Engineer: The target is a BFN domain-containing protein from Acidobacteriota: MSENTEAPAAQLEVEIRGLILDPVSNTPIVILKKSDENLFLPIWIGIFEANAIALQLEGVATPRPMTHDLLRSVIAALGARVEGITVHSLVESTFHARILVRAADGHLCEIDARPSDAIALALRCQAPIHVAAAVFREAHAVDFREGEDEEARLREWLESLTPEQLGKYKM

The starting design is a 78-residue minibinder: SANEEFVIREYKEFVAEVENNNYSRAELARRFKRLVRKMLRRLDKVKDKKEKRRMFEMIIIIIPLALAFLADYIEKHQ

Computed backbone of the complex, before any changes:
């Protein structure tokens, strides 16, 4: 009955606030927001998975099912249901997620997934998204990597930023 | 570390200032730029290479957080 006891009691429901590009690496970032708080978690994701998420956030229909649409359809065809996903750990600067699937016979399956894929699926299934409280704490302890002229690129980006760019999701 | 605490404190003060005022989009952009510039000026003063790198990565994380906060603020006050 209580199937999420592996987390130390605290999983926090989040919503997708949006997608932006990391101004240094130009890599997509999905921003998760803890409901009712100004507590945000950035997760660096791949461009293809970011597109899958953006399509759902913007309500864009595609003429053919994309990979994550197909995944939803396969799960449904097997008589199963996505009950939720959880971003549960940060290991060596990589976020790990699980997808919680209720099988047709009623047992709960936990499937390892990248956060990007888990989120893309959860949005399509209208399933809740959770983050373990420990992940919020650990996300601020990631070691910095040695860089070339990242500071210069950041300063250049910063000076080019316009007021119109504030408040927009990027696709 | 004191440098990491500085970054966090500056972000929290930025959030509080924005929430307590009714700033235009232009003023929000100026304040965001001021926040980042202030953190970078402090970063330039850090002599220890490892500490400097650690602080820089924290600044990189704060930027998308601040942008997400601003997007949320603008949506609520449009």
């Amino acid at each position: 009955m209580s199937e999420n006891t592996e987390a130390p009691a605290a999983q926090l429901e989040v919503e997708i606030r949006g997608l932006i590009l990391d101004p240094v690496s130009n890599t997509p970032i999905v921003i998760l927001k803890k409901s009712d708080e100004n507590l945000f978690l950035p997760i660096w994701i791949g461009i293809f998975e970011a597109n899958a998420i953006a399509l759902q956030l913007e309500g864009v229909a595609t003429p053919r099912p994309m990979t994550h649409d197909l995944l939803r359809s396969v799960i449904a065809a097997l008589g199963a249901r996505v009950e939720g996903i959880t971003v549960h750990s940060l290991v060596e600067s990589t976020f790990h997620a699980r997808i919680l699937v209720r099988a047709a016979d009623g047992h709960l399956c936990e499937i390892d997934a990248r956060p990007s894929d888990a989120i893309a699926l959860a949005l399509r299934c209208q399933a809740p998204i959770h983050v373990a409280a420990a992940v919020f704490r650990e996300a601020h302890a990631v070691d910095f990597r040695e860089g070339e002229d990242e500071e210069a690129r950041l300063r250049e980006w910063l000076e080019s930023l316009t007021p119109e760019q504030l408040g927009k999701y990027k696709m | 570390s004191a440098n990491e605490e500085f970054v966090i404190r500056e972000y929290k003060e930025f959030v509080a200032e924005v929430e307590n005022n009714n700033y235009s989009r232009a003023e929000l952009a100026r304040r965001f730029k001021r926040l980042v510039r202030k953190m970078l000026r402090r970063l330039d003063k850090v002599k220890d290479k490892k500490e400097k790198r650690r602080m820089f990565e924290m600044i990189i994380i704060i930027i998308p957080l601040a942008l997400a906060f601003l997007a949320d603020y603008i949506e609520k006050h449009q």

How does it sit?

Analyst: All structures and binding effects here are predictions, not measurements. Binder helix 2 lies against target L154, W157 and L158, with salt bridges to R155 and E159. Helix 3 covers hydrophobic strand residues of the target, including I29, I31, F40 and P42.

Engineer: What does A68→R do in helix 3?

Analyst: Predicted affinity is much higher, and the change is kept. Alanine touched target I31 and F40, whereas arginine lies against W44. The binder also shifts, bringing helix 1 onto target P23 and V24, so the gain may reflect the new seating more than arginine's own contact.

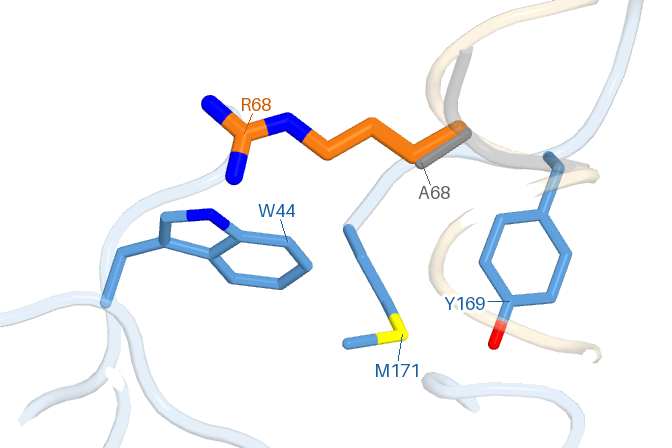
A68→R near target W44, Y169 and M171, with the old side chain gray, the new orange and target residues blue. Dashes in these pictures mark polar contacts in a single prediction; a bond that most other predictions lack is treated as absent in the text.

Engineer: And L28→V in helix 2, with L65→S and L67→Y in helix 3?

Analyst: Predicted affinity falls sharply, and no reliable pose emerges. L28 only grazed the target, but L65 covered target I29, P42 and W44, and L67 met target W157 and Y169. Making those contacts more polar may hurt, though no change is isolated.

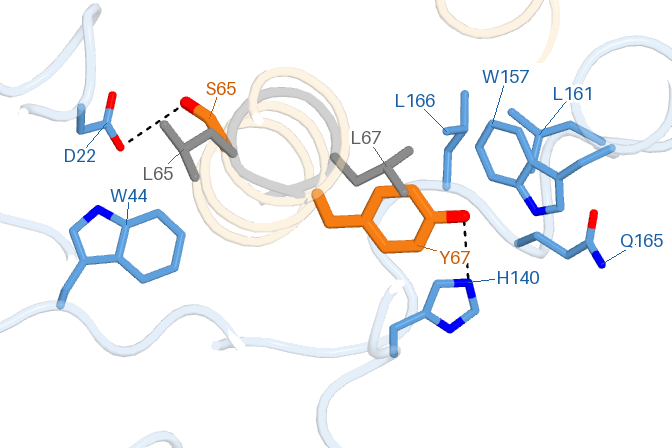
L65→S and L67→Y near target W44, W157 and L161.

Engineer: What about K52→R in helix 3?

Analyst: Predicted affinity is about the same, so lysine stays. It had no lasting contact, while arginine pairs with target E151. An added salt bridge may only repay the cost of taking its charges from water.

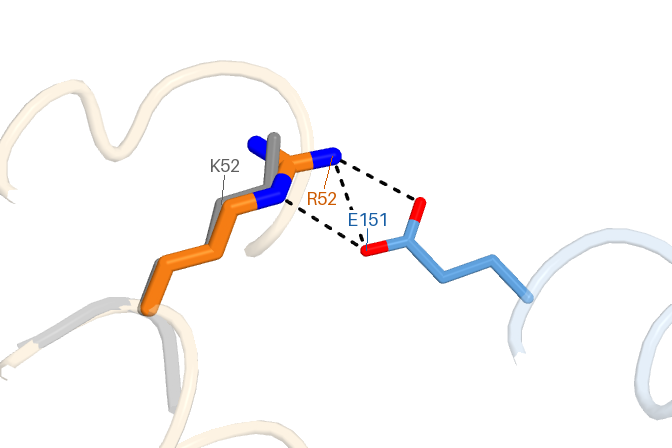
K52→R beside target E151.

Engineer: Further along that helix, P64→V?

Analyst: That lowers predicted affinity. Proline touched target P42, Y169 and M171. Valine retains only P42, apparently giving up packing without replacing it.

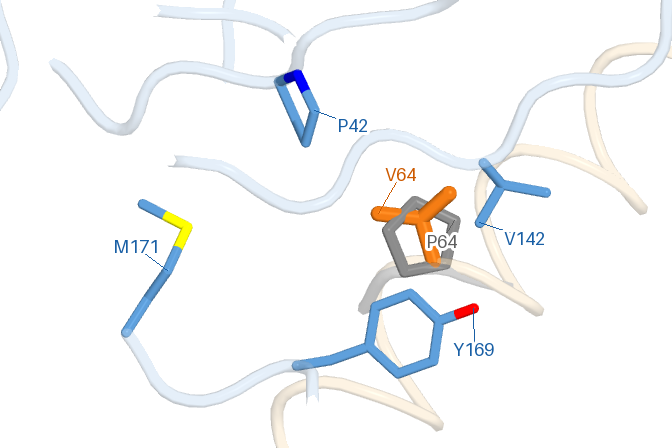
P64→V near target P42, Y169 and M171.

Engineer: How does E57→M fare, also in helix 3?

Analyst: Predicted affinity is far lower. Methionine still touches target F40 but cannot form glutamate's salt bridge to target R17, suggesting that the charge matters.

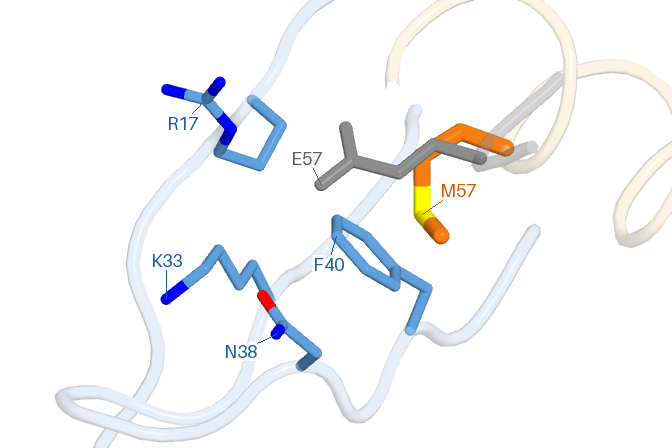
E57→M near target R17, K33 and F40.

Engineer: Next door, F56→W?

Analyst: It gives lower predicted affinity. Tryptophan keeps phenylalanine's contacts with target F144, E150, E151 and L154 and adds a hydrogen bond to E150, so the contacts don't explain the loss.

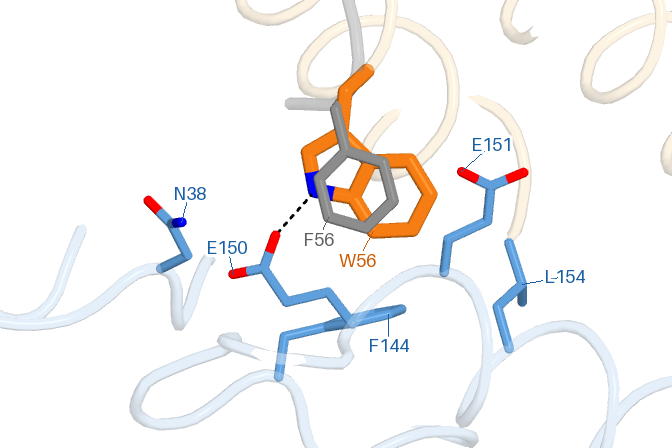
F56→W among target F144, E150, E151 and L154.

Engineer: What happens with L65→F?

Analyst: Predicted affinity drops steeply. The ring keeps leucine's partners, target I29, P42 and W44, and also reaches I20 and P23. Despite touching more, it may fit this surface less well than a smaller, branched chain.

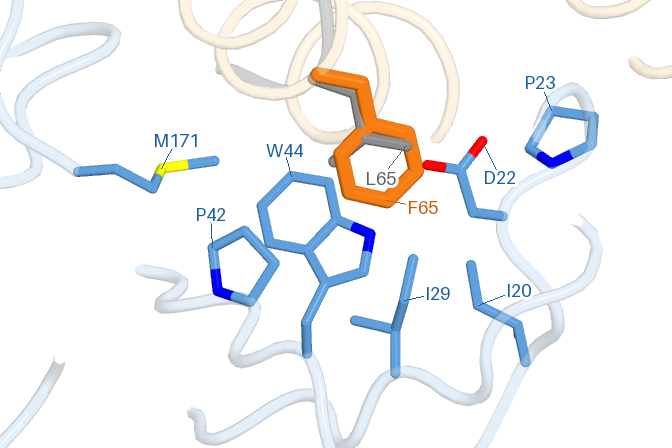
L65→F near target I20, P23, I29, P42 and W44.

Engineer: And I61→A, one helical turn earlier?

Analyst: Predicted affinity is much lower. Isoleucine rested on target I31 and F40, while alanine merely brushes I20, probably leaving that hydrophobic patch poorly covered.

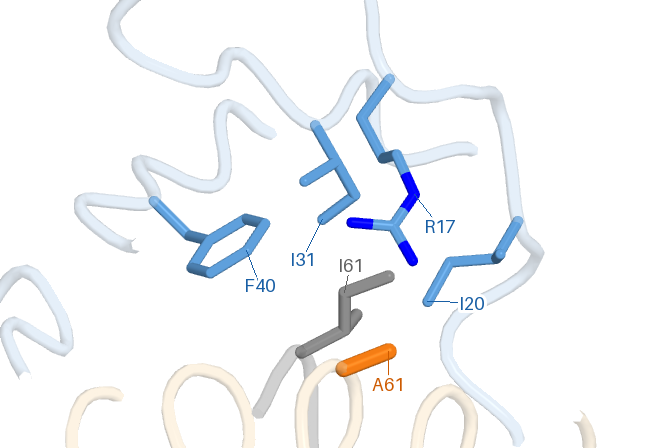
I61→A near target I20, I31 and F40.

Engineer: Back at position 64, what about P64→I?

Analyst: Predicted affinity is higher, making this the best design so far. Like valine, isoleucine keeps target P42 and loses Y169 and M171, but it also reaches F40. Its extra carbon may make the difference.

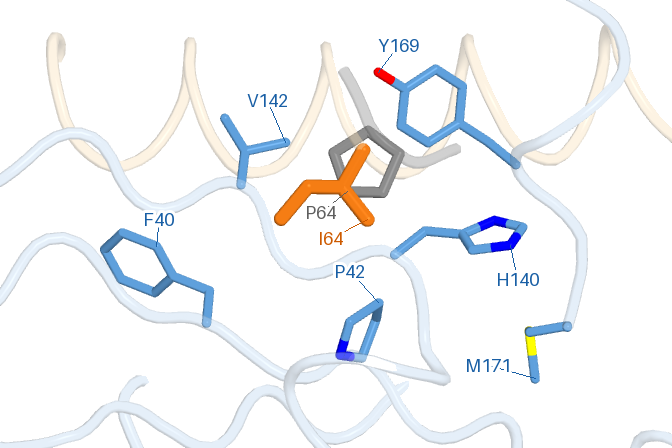
P64→I near target F40, P42, Y169 and M171.

Engineer: From there, L67→W?

Analyst: This step lowers predicted affinity. Leucine touched target W157 and Y169. Tryptophan keeps W157, spreads toward target L161 and L166 and hydrogen-bonds to the K168 backbone. It loses Y169, however, and binder R68 loses target M171, which may outweigh those additions.

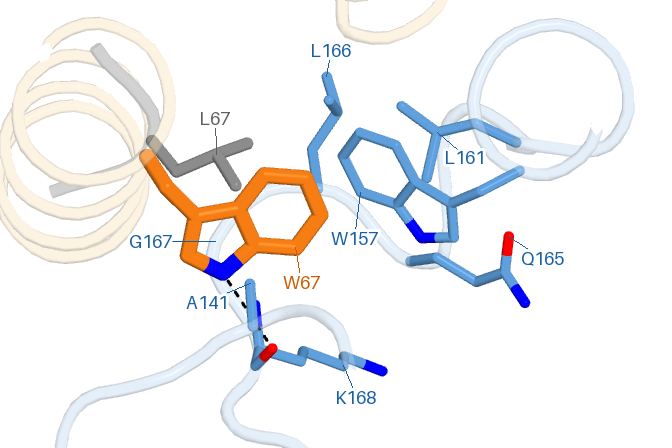
L67→W near target W157, L161, L166 and K168.

Engineer: What does E57→D do?

Analyst: Predicted affinity is far lower. Glutamate now bridges target R17 and K33. Aspartate keeps the R17 bridge and target F40 contact but loses K33, and binder E4 loses its own bridge to R17. Reach seems to matter along with charge.

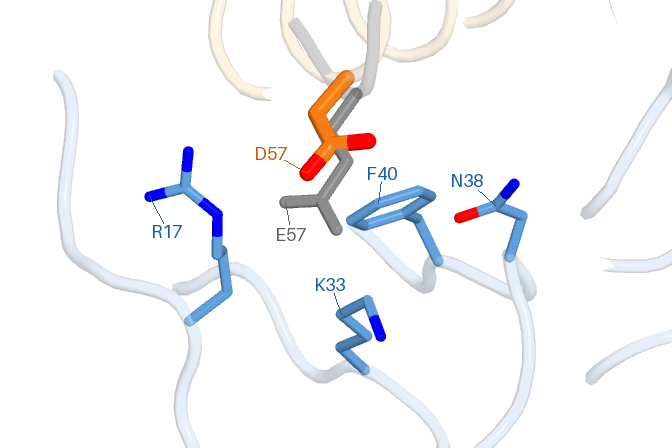
E57→D near target R17, K33 and F40.

Engineer: How about E4→K, L40→F and A71→V, one in each helix?

Analyst: Together they lower predicted affinity greatly. Lysine forfeits the salt bridge to target R17, phenylalanine keeps leucine's contacts with target L154 and R155, and valine trades target G167 and K170 for Y169. The charge reversal is a plausible cause, but the effects can't be separated.

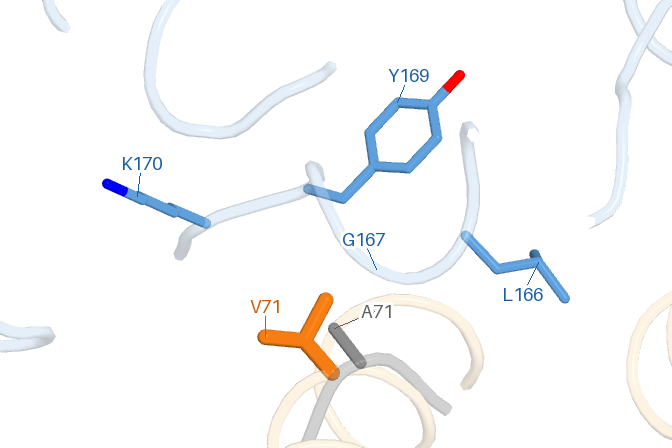
A71→V near target G167, Y169 and K170.

Engineer: And L40→P alone?

Analyst: Predicted affinity is again much lower. Packing against target L154 and R155 disappears, as does binder D44's salt bridge to R155. Proline lacks a backbone hydrogen-bond donor and may distort helix 2 here.

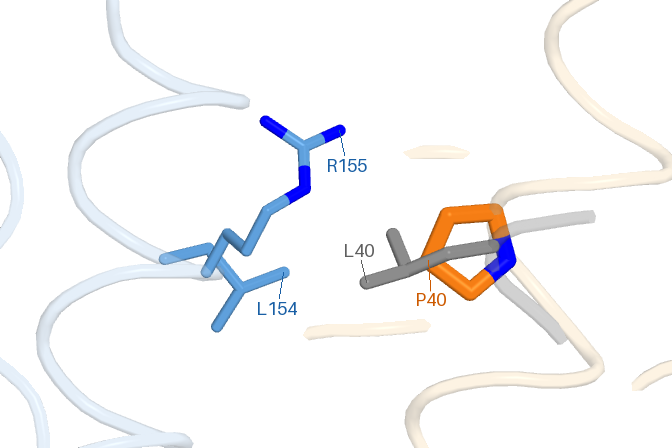
L40→P beside target L154 and R155.

Engineer: What about I8→K in helix 1, with I60→L and R68→A in helix 3?

Analyst: Predicted affinity rises, and all three enter the best design so far. Position 8, previously without a stable contact, now lies against target I20 and P23, presumably through lysine's hydrocarbon stem. L60 keeps target N38, F40 and F144 and adds L154. A68 loses target W44 but retains M171. No single change can be credited, though arginine at 68 is evidently dispensable in this combination.

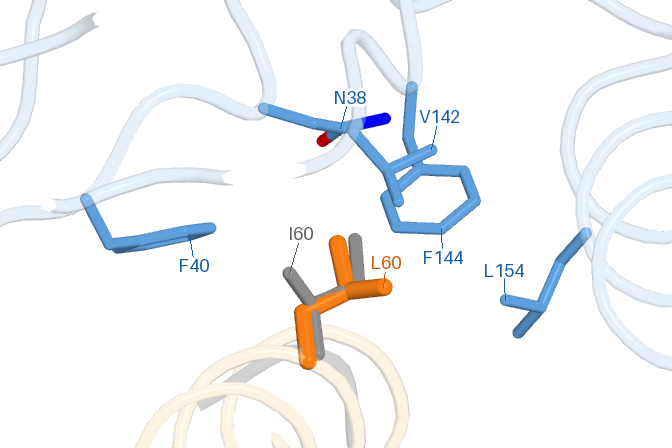
I60→L among target N38, F40, F144 and L154.

Engineer: On that design, E57→R?

Analyst: It makes predicted affinity far lower. Arginine pairs with target D143 and E146 instead of R17, and helix 1 loses contacts with target R17, I20 and P23. The new salt bridges apparently cannot replace the old arrangement.

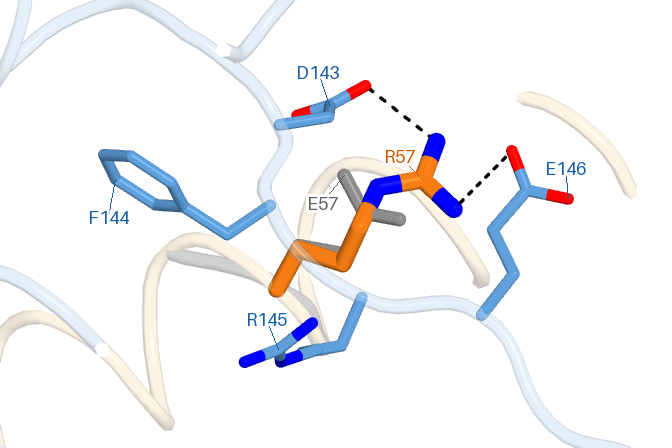
E57→R near target D143 and E146.

Engineer: And R54→W, nearby in helix 3?

Analyst: Predicted affinity is lower. A backbone hydrogen bond to target R17 gives way to packing against it, and binder E4's bridge to R17 is lost. The bulky ring may disturb this polar cluster.

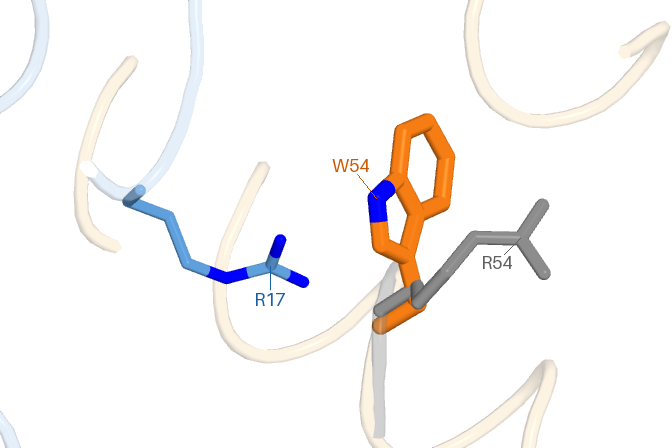
R54→W beside target R17.

Engineer: What comes of L40→F, F56→L and E75→D?

Analyst: A large drop in predicted affinity. F40 on the binder adds target E151, while L56 keeps E151 but loses target E150 and L154. Position 75, late in helix 3, only skims the target either way. The binder shifts and helix 1 loses contacts. Thinner packing at 56 may contribute, but it isn't tested alone.

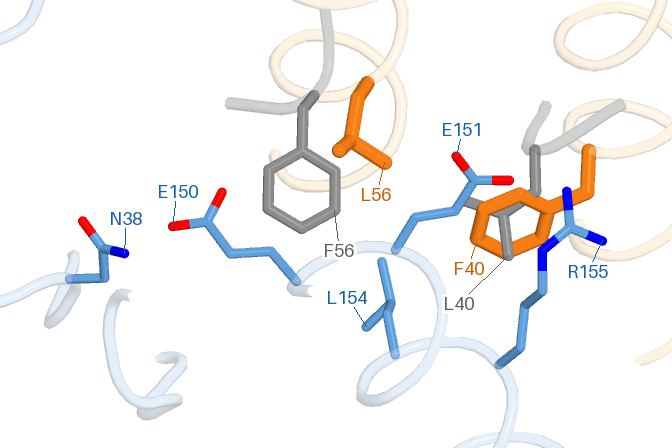
F56→L and L40→F near target E150, E151, L154 and R155.

Engineer: And F32→I in helix 2, with E57→Y and I64→W?

Analyst: Predicted affinity is much lower. F32 lay against target W157, L158 and L161, whereas isoleucine hardly reaches the surface. Tyrosine touches target I31 and F40 without the R17 bridge, and tryptophan keeps target P42 but trades F40 and H140 for A139 and A141. Any of these could contribute.

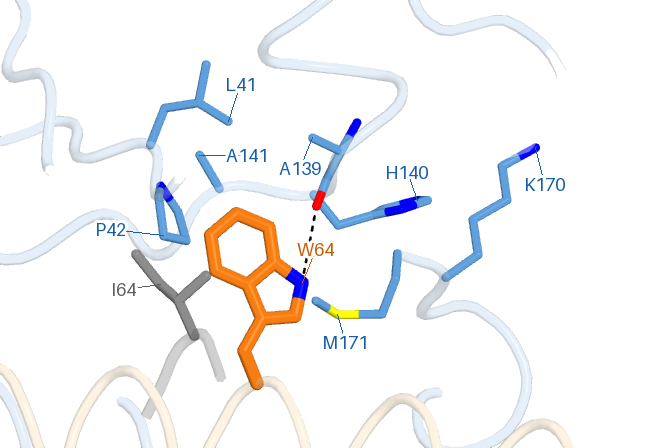
I64→W near target P42, A139 and A141.

Engineer: Which design is best overall?

Analyst: The one carrying I8→K, I60→L and P64→I, with position 68 back to alanine. Its modelled interface is confident and its predicted affinity far above the start: SANEEFVKREYKEFVAEVENNNYSRAELARRFKRLVRKMLRRLDKVKDKKEKRRMFEMILIIIILALAFLADYIEKHQ

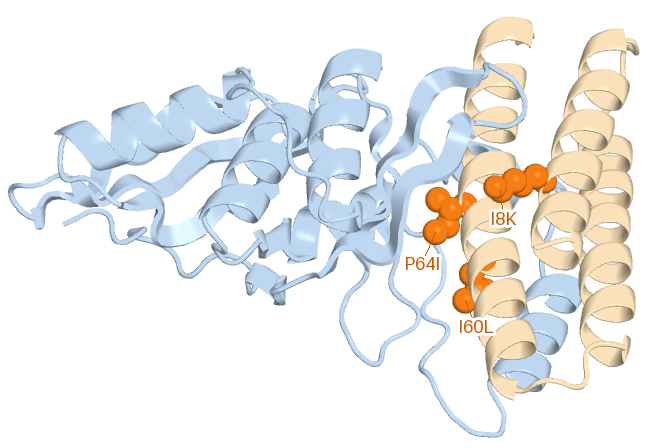
The final complex, with the target pale blue, the binder pale orange and side chains that differ from the start as orange spheres.

Engineer: So what does this target want from a binder?

Analyst: The predictions favor branched hydrophobic side chains at binder positions 60, 61, 64 and 65, covering the target's strands around I29, I31, F40 and P42. Against the target's helix from E150 to L158, they favor keeping binder F32, L40, F56 and L67. Position 57 appears to need glutamate for both charge and length, joining binder E4 at target R17, while binder K8 and Y11 rest on target P23.

They disfavor enlarging 54, 56, 65 or 67 with bulky rings, trimming 61 to alanine, valine at 64 and proline at 40. Extra contacts alone do not reliably raise predicted affinity; the side chain's fit seems to matter more.